# Shaping a minibinder against an AHH domain-containing protein

The binder covers a largely helical surface on an AHH domain-containing protein from Sphingomonadaceae. Valines and leucines lie there among lysines, arginines and small polar side chains. Structures and binding effects alike come from computation here, and none has been measured.

Target sequence: MMRFSMINRKNDVGYVPGFQRHHLIPLQAASIAEIRKPLDAMGRGGFDFDNFVTNGVLLPSDEHLALKTGHPLHRGPHPRYNELVIERLLLIIRLSKQINEEVQRKVFFRLRIGLLQSTLRKALIGSPLPVFRLNKRDPGLSSSDFAELDSCVDALYTATHWPPVKSQDLT

Starting binder, 83 residues: MSIEEVDERLKELEKKTKDNPALKPLVEALRPLYEYVKREYDMLESGQMSSYGFYQDVMAKLVNIRDSIDEIEEVLEEEEEEQ

A model of the two together, with the target as the first chain:
Amino acid sequence: MMRFSMINRKNDVGYVPGFQRHHLIPLQAASIAEIRKPLDAMGRGGFDFDNFVTNGVLLPSDEHLALKTGHPLHRGPHPRYNELVIERLLLIIRLSKQINEEVQRKVFFRLRIGLLQSTLRKALIGSPLPVFRLNKRDPGLSSSDFAELDSCVDALYTATHWPPVKSQDLT
Amino acid sequence: MSIEEVDERLKELEKKTKDNPALKPLVEALRPLYEYVKREYDMLESGQMSSYGFYQDVMAKLVNIRDSIDEIEEVLEEEEEEQ
Repeated sequence: MMRFSMINRKNDVGYVPGFQRHHLIPLQAASIAEIRKPLDAMGRGGFDFDNFVTNGVLLPSDEHLALKTGHPLHRGPHPRYNELVIERLLLIIRLSKQINEEVQRKVFFRLRIGLLQSTLRKALIGSPLPVFRLNKRDPGLSSSDFAELDSCVDALYTATHWPPVKSQDLT
Repeated sequence: MSIEEVDERLKELEKKTKDNPALKPLVEALRPLYEYVKREYDMLESGQMSSYGFYQDVMAKLVNIRDSIDEIEEVLEEEEEEQ
């Protein structure tokens, strides 16, 4: 497993200067009892905050790099982003509690978290350009809106039953 | 882990769980998810998609499918050991 501490180290091949590691699902979520208690009850095998492949992205940490790459500036706290993600986590947890079979509940939780992470990743570093900004000093802020990210996450969750039904969509 | 290895492990689970009412629906749900991610993976391999974010997303989804397979395999192994 690739931990956050292993990514973008100065001496490693592929080091990207001026970029910071960002948690898609923020570590702040682990401090919230309504999230932490269900996670503890499911065991650690369901989701790992420190898995960079599933929960990490590199984002520029200065304004010049943010403009040059078109990616959101990542510097300092982003409390509105955190609130949006935490609200979606609580929804996923609430839905998972309706599943009585332990293994089904664990896999449901993992796959729904994965959907949330995919949506967040696309909103932050998707091609061609991301539509969501994290920091009010981001030079691209005039082109993004937190309400837009919230709408994208809501629409995706509402429109799809994850996992997909086999016979519904063959595209 | 390779995308072909994930497919082979999923095929084995489909065989082992066909008469397992707790696991069968779960394995059946994983198959269309794998097929969707496989199509995206093929787009990367053919060059139809090359963006950094798209690549990361495909790899993260494959990891999540693999980890779900690991969880189901662990349950099956525990059932066999209880014999």

The binder's helix 2 lays leucines against target Val103, Val107 and Leu111. Its helix 3 runs from Asp57, beside target Arg121, past target Val53 and Thr54, to Glu71, beside target Lys106. Each candidate is made from and compared with the parent sequence, the best design up to that point.

## The face of helix 3

The first candidate, Val63Ile/Asn64Tyr, comes out ahead in the prediction. Binder Ile63 keeps valine's contact with target Thr54 and also reaches Val53. Where Asn64 only grazes the target, Tyr64 packs against its Thr54, Arg110, Gly114 and Gln117 and hydrogen-bonds to Gln117. Glycine has no side chain, so Gly114 plausibly leaves room for a ring. Either mutation may contribute, and both enter the parent sequence.

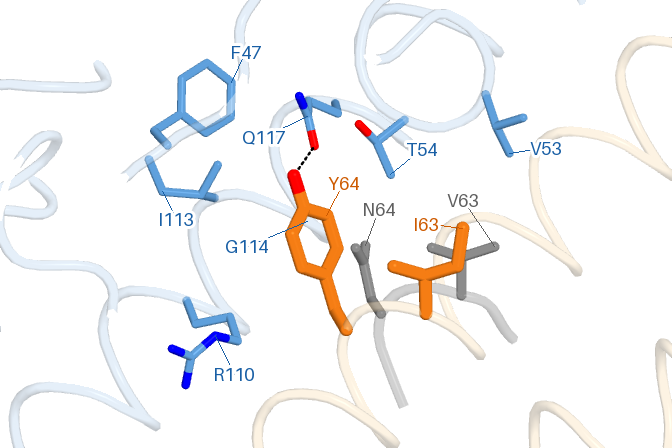
Val63Ile/Asn64Tyr is shown with old side chains in gray, new ones in orange, and target residues, including Val53, Thr54, Arg110, Gly114 and Gln117, in blue. These views use one predicted model apiece and draw its polar contacts as dashes; a bond that most other predictions lack is treated as absent in the text.

With Asp57Glu/Tyr64Trp, predicted binding is greatly reduced, and no reliable pose emerges. Binder Asp57 hydrogen-bonds to target Ser118 and forms a salt bridge with Arg121, a geometry that the longer glutamate may miss. Tryptophan is bulkier than tyrosine and lacks its hydroxyl, so it could also be responsible.

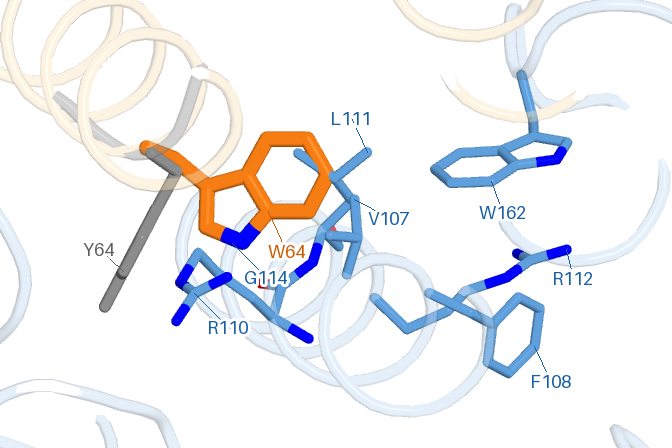
Tyr64Trp is overlaid on the parent pose near target Arg110, Leu111 and Gly114.

Asp57Asn/Glu74His falls far behind in the prediction. Binder Asn57 still touches target Ser118 and hydrogen-bonds to Arg121, but loses the salt bridge and the hydrogen bond to Ser118. Position 74 only brushes target Arg44 with either side chain, while binder Glu71 loses its salt bridge to target Arg110. Weaker charge pairing is a likely explanation.

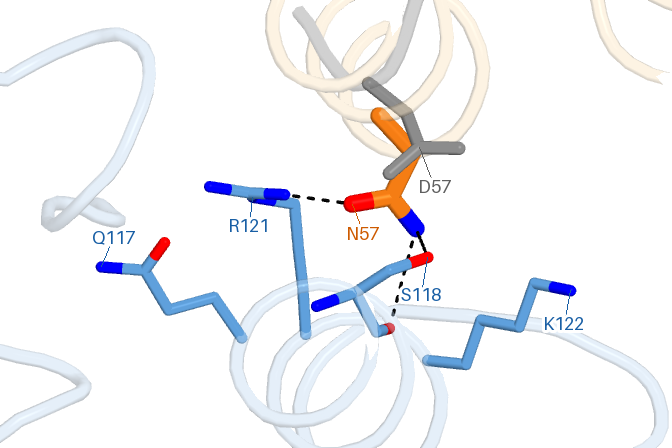
Asp57Asn is shown beside target Ser118, Arg121 and Lys122.

The modelled interface deteriorates sharply with Ala60Val/Lys61Ala, leaving the binder's placement uncertain. Removing binder Lys61 should relieve repulsion from target Lys122. However, binder Ala60 already rests against target Val53 and Thr54, where a branched valine may not fit. The lysine could also be more useful than its charge suggests.

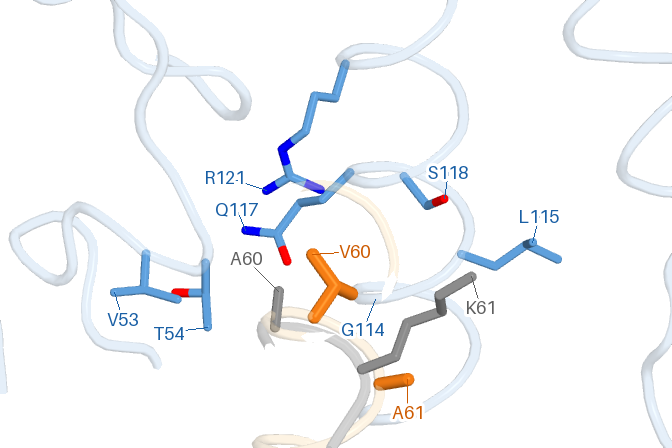
Ala60Val/Lys61Ala is superimposed on the parent pose by target Val53, Thr54 and Ser118.

Asp57Asn/Glu74Leu is expected to reduce affinity greatly and gives no dependable pose. As with Asp57Asn/Glu74His, the binder loses acidic groups facing target Arg121 and Arg44. Asp57 has the closer contact and is the stronger suspect, although neither candidate isolates it.

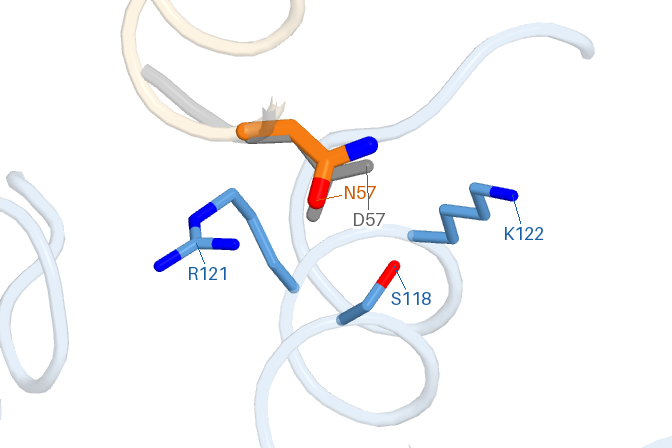
Asp57Asn is laid onto the parent pose beside target Ser118, Arg121 and Lys122.

For Asp67Asn/Glu71Val, predicted binding is reduced, and the binder adopts a different pose. Position 67 trades packing against target Arg110 for a faint contact with Leu111. Binder Val71 meets target Val107, Arg110 and Leu111, but cannot make glutamate's salt bridges to Lys106 and Arg110. The new nonpolar contacts apparently fail to compensate.

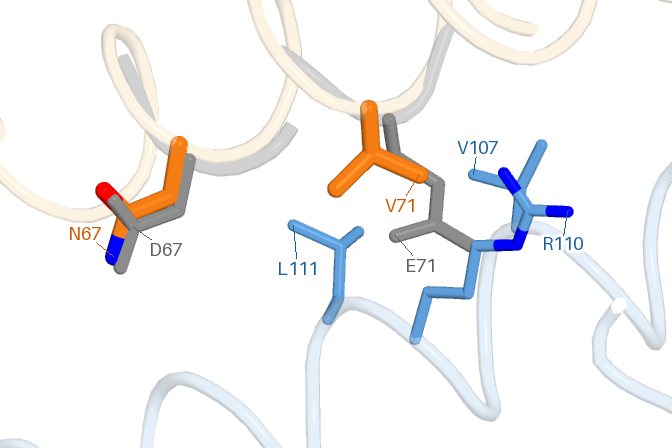
Asp67Asn/Glu71Val appears near target Val107, Arg110 and Leu111, with the parent binder laid onto the new pose.

## Helix 2 alongside helix 3

Tyr36Trp/Met59Arg comes out far behind in the prediction, without a settled pose. In the parent, Tyr36 has no consistent target contact and Met59 only skims target Val53, so the contacts do not explain the loss.

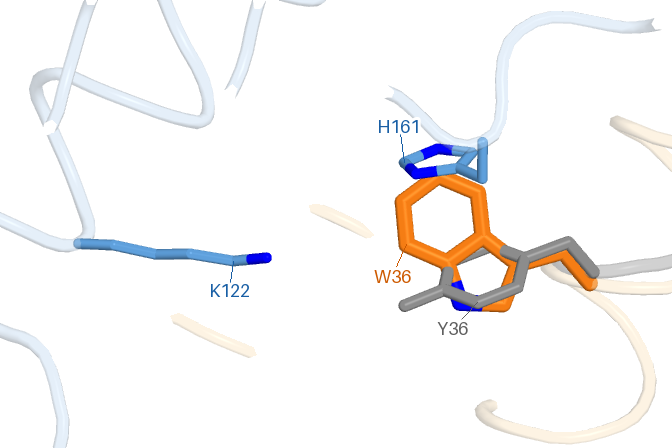
Tyr36Trp is overlaid on the parent pose near target Lys122 and His161.

Predicted binding also drops steeply with Leu26Arg/Leu33Phe, and the binder cannot be placed reliably. Binder Leu26 lies against target Val103, Gln104 and Val107, and binder Leu33 against target Leu111. Arginine may bury a charge among the valines, which is costly without a partner, while phenylalanine may crowd its site.

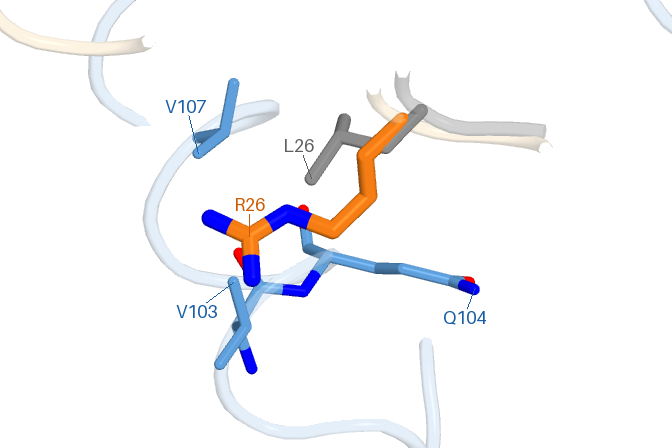
Leu26Arg is set on the parent pose against target Val103, Gln104 and Val107.

Tyr36Leu/Asp57Asn is expected to reduce affinity substantially, and its pose is unresolved. Binder Tyr36 has no steady target contact to lose, whereas Asn57 again removes the charge facing target Arg121. A third poor result with Asn57 strengthens the case for aspartate, though another mutation accompanies it each time.

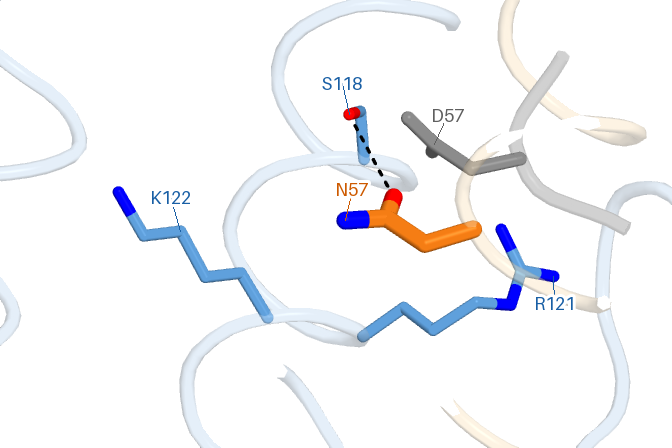
Asp57Asn is drawn with target Ser118, Arg121 and Lys122.

With Lys61Glu/Glu71Ile, the modelled interface deteriorates severely and no trustworthy arrangement remains. Reversing the charge at binder position 61 could attract target Lys122, but isoleucine at 71 cannot form salt bridges with target Lys106 and Arg110. Any benefit at one site may be outweighed at the other.

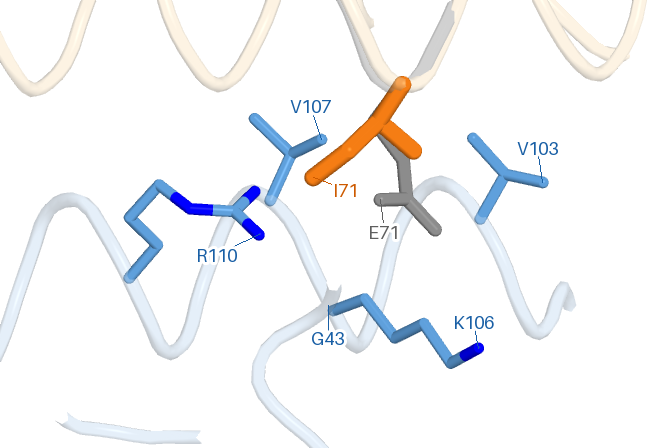
Glu71Ile is superimposed on the parent pose near target Lys106, Val107 and Arg110.

Ala22Leu/Glu71Lys trails far behind in the prediction and lacks a convincing pose. Binder Ala22, in a loop, has a backbone hydrogen bond with target Gln104 that leucine could in principle keep. Lys71 is the likelier problem, since it brings positive charge toward target Lys106 and Arg110.

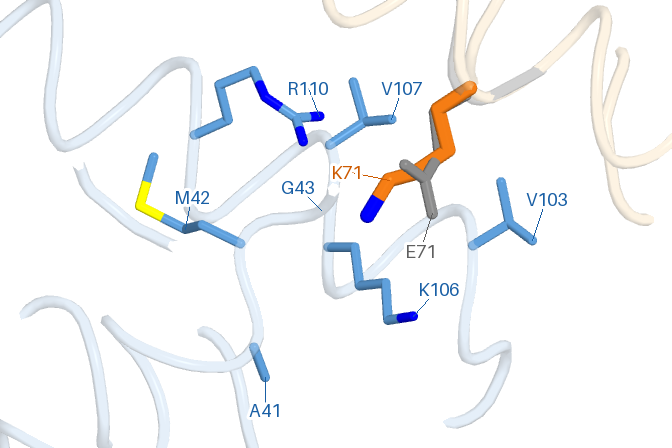
Glu71Lys is laid onto the parent pose beside target Lys106, Val107 and Arg110.

For Leu23Phe/Leu33Asp, predicted binding is much reduced, with no clear placement. Binder Leu23 makes only marginal contact with target Val103, so the effect of a ring there is hard to judge. Asp33 puts a carboxylate opposite target Leu111, which probably cannot repay the cost of stripping away its water.

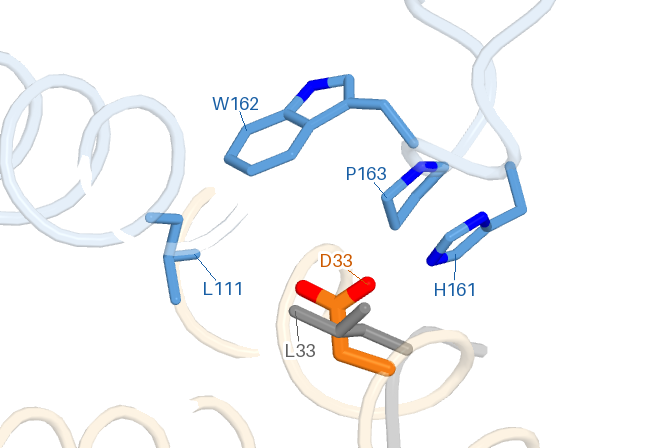
Leu33Asp is overlaid on the parent pose near target Leu111, His161 and Trp162.

## The loop and the two contact helices

Ala22Arg/Pro32Asn improves the modelled interface. Binder Arg22 forms a salt bridge with target Glu101, while the backbone hydrogen bond with target Gln104 disappears. Position 32 has no stable target contact before or after, though replacing proline may make helix 2 more regular. Elsewhere, binder Tyr36 gains a hydrogen bond to target Lys122, binder Phe54 meets target Lys122 and Gly126, and binder Leu26 loses contact with target Val107. Both mutations join the parent sequence, their separate effects unknown.

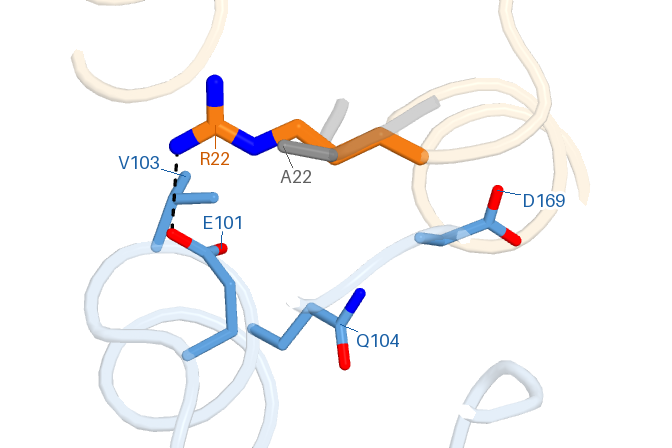
Ala22Arg is shown near target Glu101, Val103 and Gln104.

Leu33Phe/Ser68Gln is expected to reduce affinity greatly. Binder Phe33 replaces leucine's light contacts with packing against target Leu111 and Thr160, and binder Gln68 reaches beyond target Val107 to Arg110 and Leu111. Yet binder Phe54, Ile63 and Asp67 lose their packing against target Lys122, Thr54 and Arg110, respectively. The larger side chains may gain local contact at the expense of the overall fit.

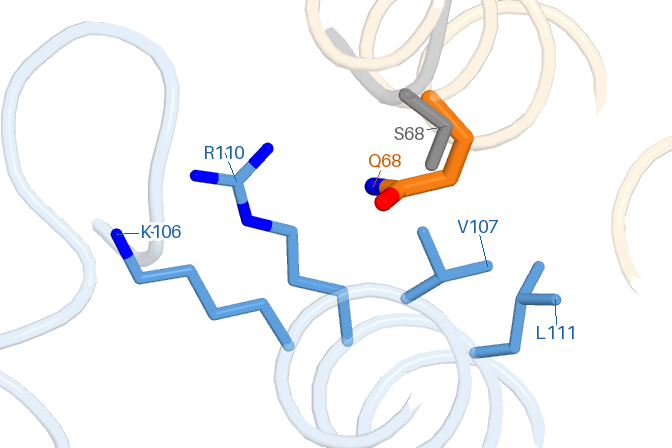
Ser68Gln is drawn with target Val107, Arg110 and Leu111.

With Tyr64Phe/Glu71Gln, predicted binding is sharply reduced. Binder Phe64 retains the ring's packing but loses the hydrogen bond to target Gln117. Binder Gln71 hydrogen-bonds to target Arg110 but gives up the salt bridges to it and to Lys106. New contacts from binder Arg22 and Gln56 do not rescue the design. Because both mutations largely preserve shape, the hydroxyl, the charge or both appear to matter.

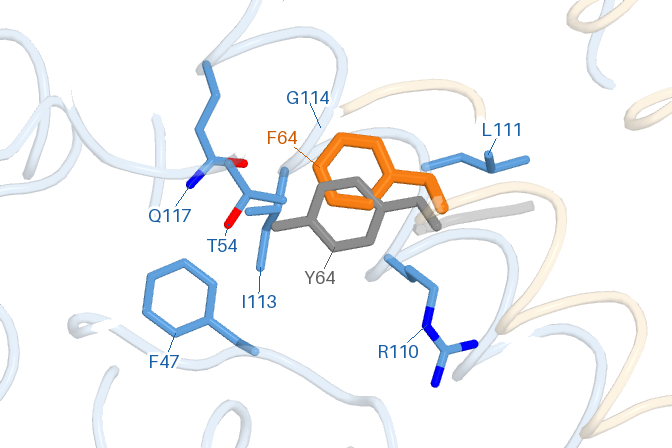
Tyr64Phe appears among target Thr54, Arg110, Gly114 and Gln117.

Leu26Ala/Leu30Thr/Leu33Val is expected to enhance affinity. Binder Ala26 touches target Gln104 and Val107, whereas leucine touches Val103, Gln104 and Trp162. Binder Thr30 keeps only a trace of leucine's contact with target Leu111, but binder Val33 now packs against target Leu111, Leu115 and Trp162. Binder Pro25 also reaches target Gln104, with which binder Arg22 regains its backbone hydrogen bond. Smaller side chains may together let helix 2 settle more snugly, and all three are carried forward.

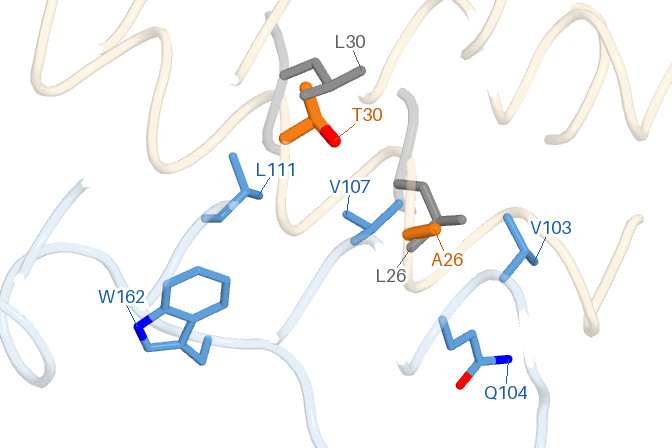
Leu26Ala/Leu30Thr is shown against target Gln104, Val107, Leu111 and Trp162.

## The whole interface

This last candidate is the best overall and comes out far ahead of the starting design in the prediction, with a confidently modelled interface. It carries Ala22Arg/Leu26Ala/Leu30Thr/Pro32Asn/Leu33Val/Val63Ile/Asn64Tyr.

Final binder sequence: MSIEEVDERLKELEKKTKDNPRLKPAVEATRNVYEYVKREYDMLESGQMSSYGFYQDVMAKLIYIRDSIDEIEEVLEEEEEEQ

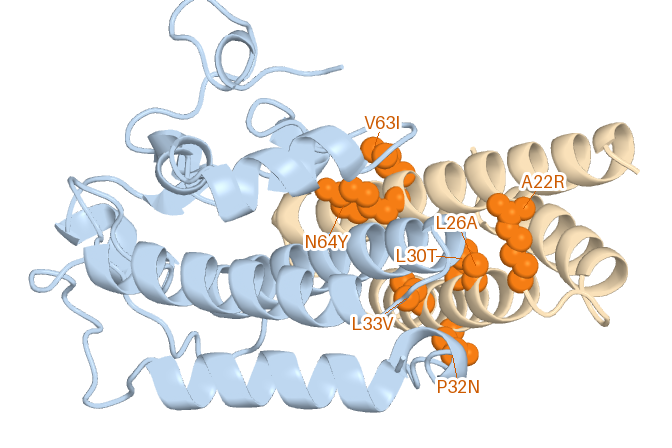
The final complex shows the target in pale blue and the binder in pale orange, with side chains that differ from the start as orange spheres.

The predictions favor a helix 3 with acidic residues flanking a closely packed middle. Binder Asp57 pairs with target Arg121 and Lys122, and binder Glu71 with target Lys106 and Arg110. Between them, a small Ala60 and an aliphatic Ile63 cover target Val53 and Thr54, while Tyr64 offers a ring to target Gly114 and a hydroxyl to Gln117.

In the loop and helix 2, the favored design has a positive Arg22 facing target Glu101, and compact residues at 26, 30 and 33 along the nonpolar patch of target Val107, Leu111, Leu115 and Trp162. Polar groups complete the edge, where binder Asn32 hydrogen-bonds to the backbone of target Thr160 and His161, and binder Tyr36 to target Lys122.

The predictions disfavor candidates that replace the acids at binder positions 57 or 71, exchange Tyr64 for another aromatic residue, put charge at 26 or 33, or add bulk at 33, 60 or 68. Because every candidate combines mutations, each single-position preference remains an inference.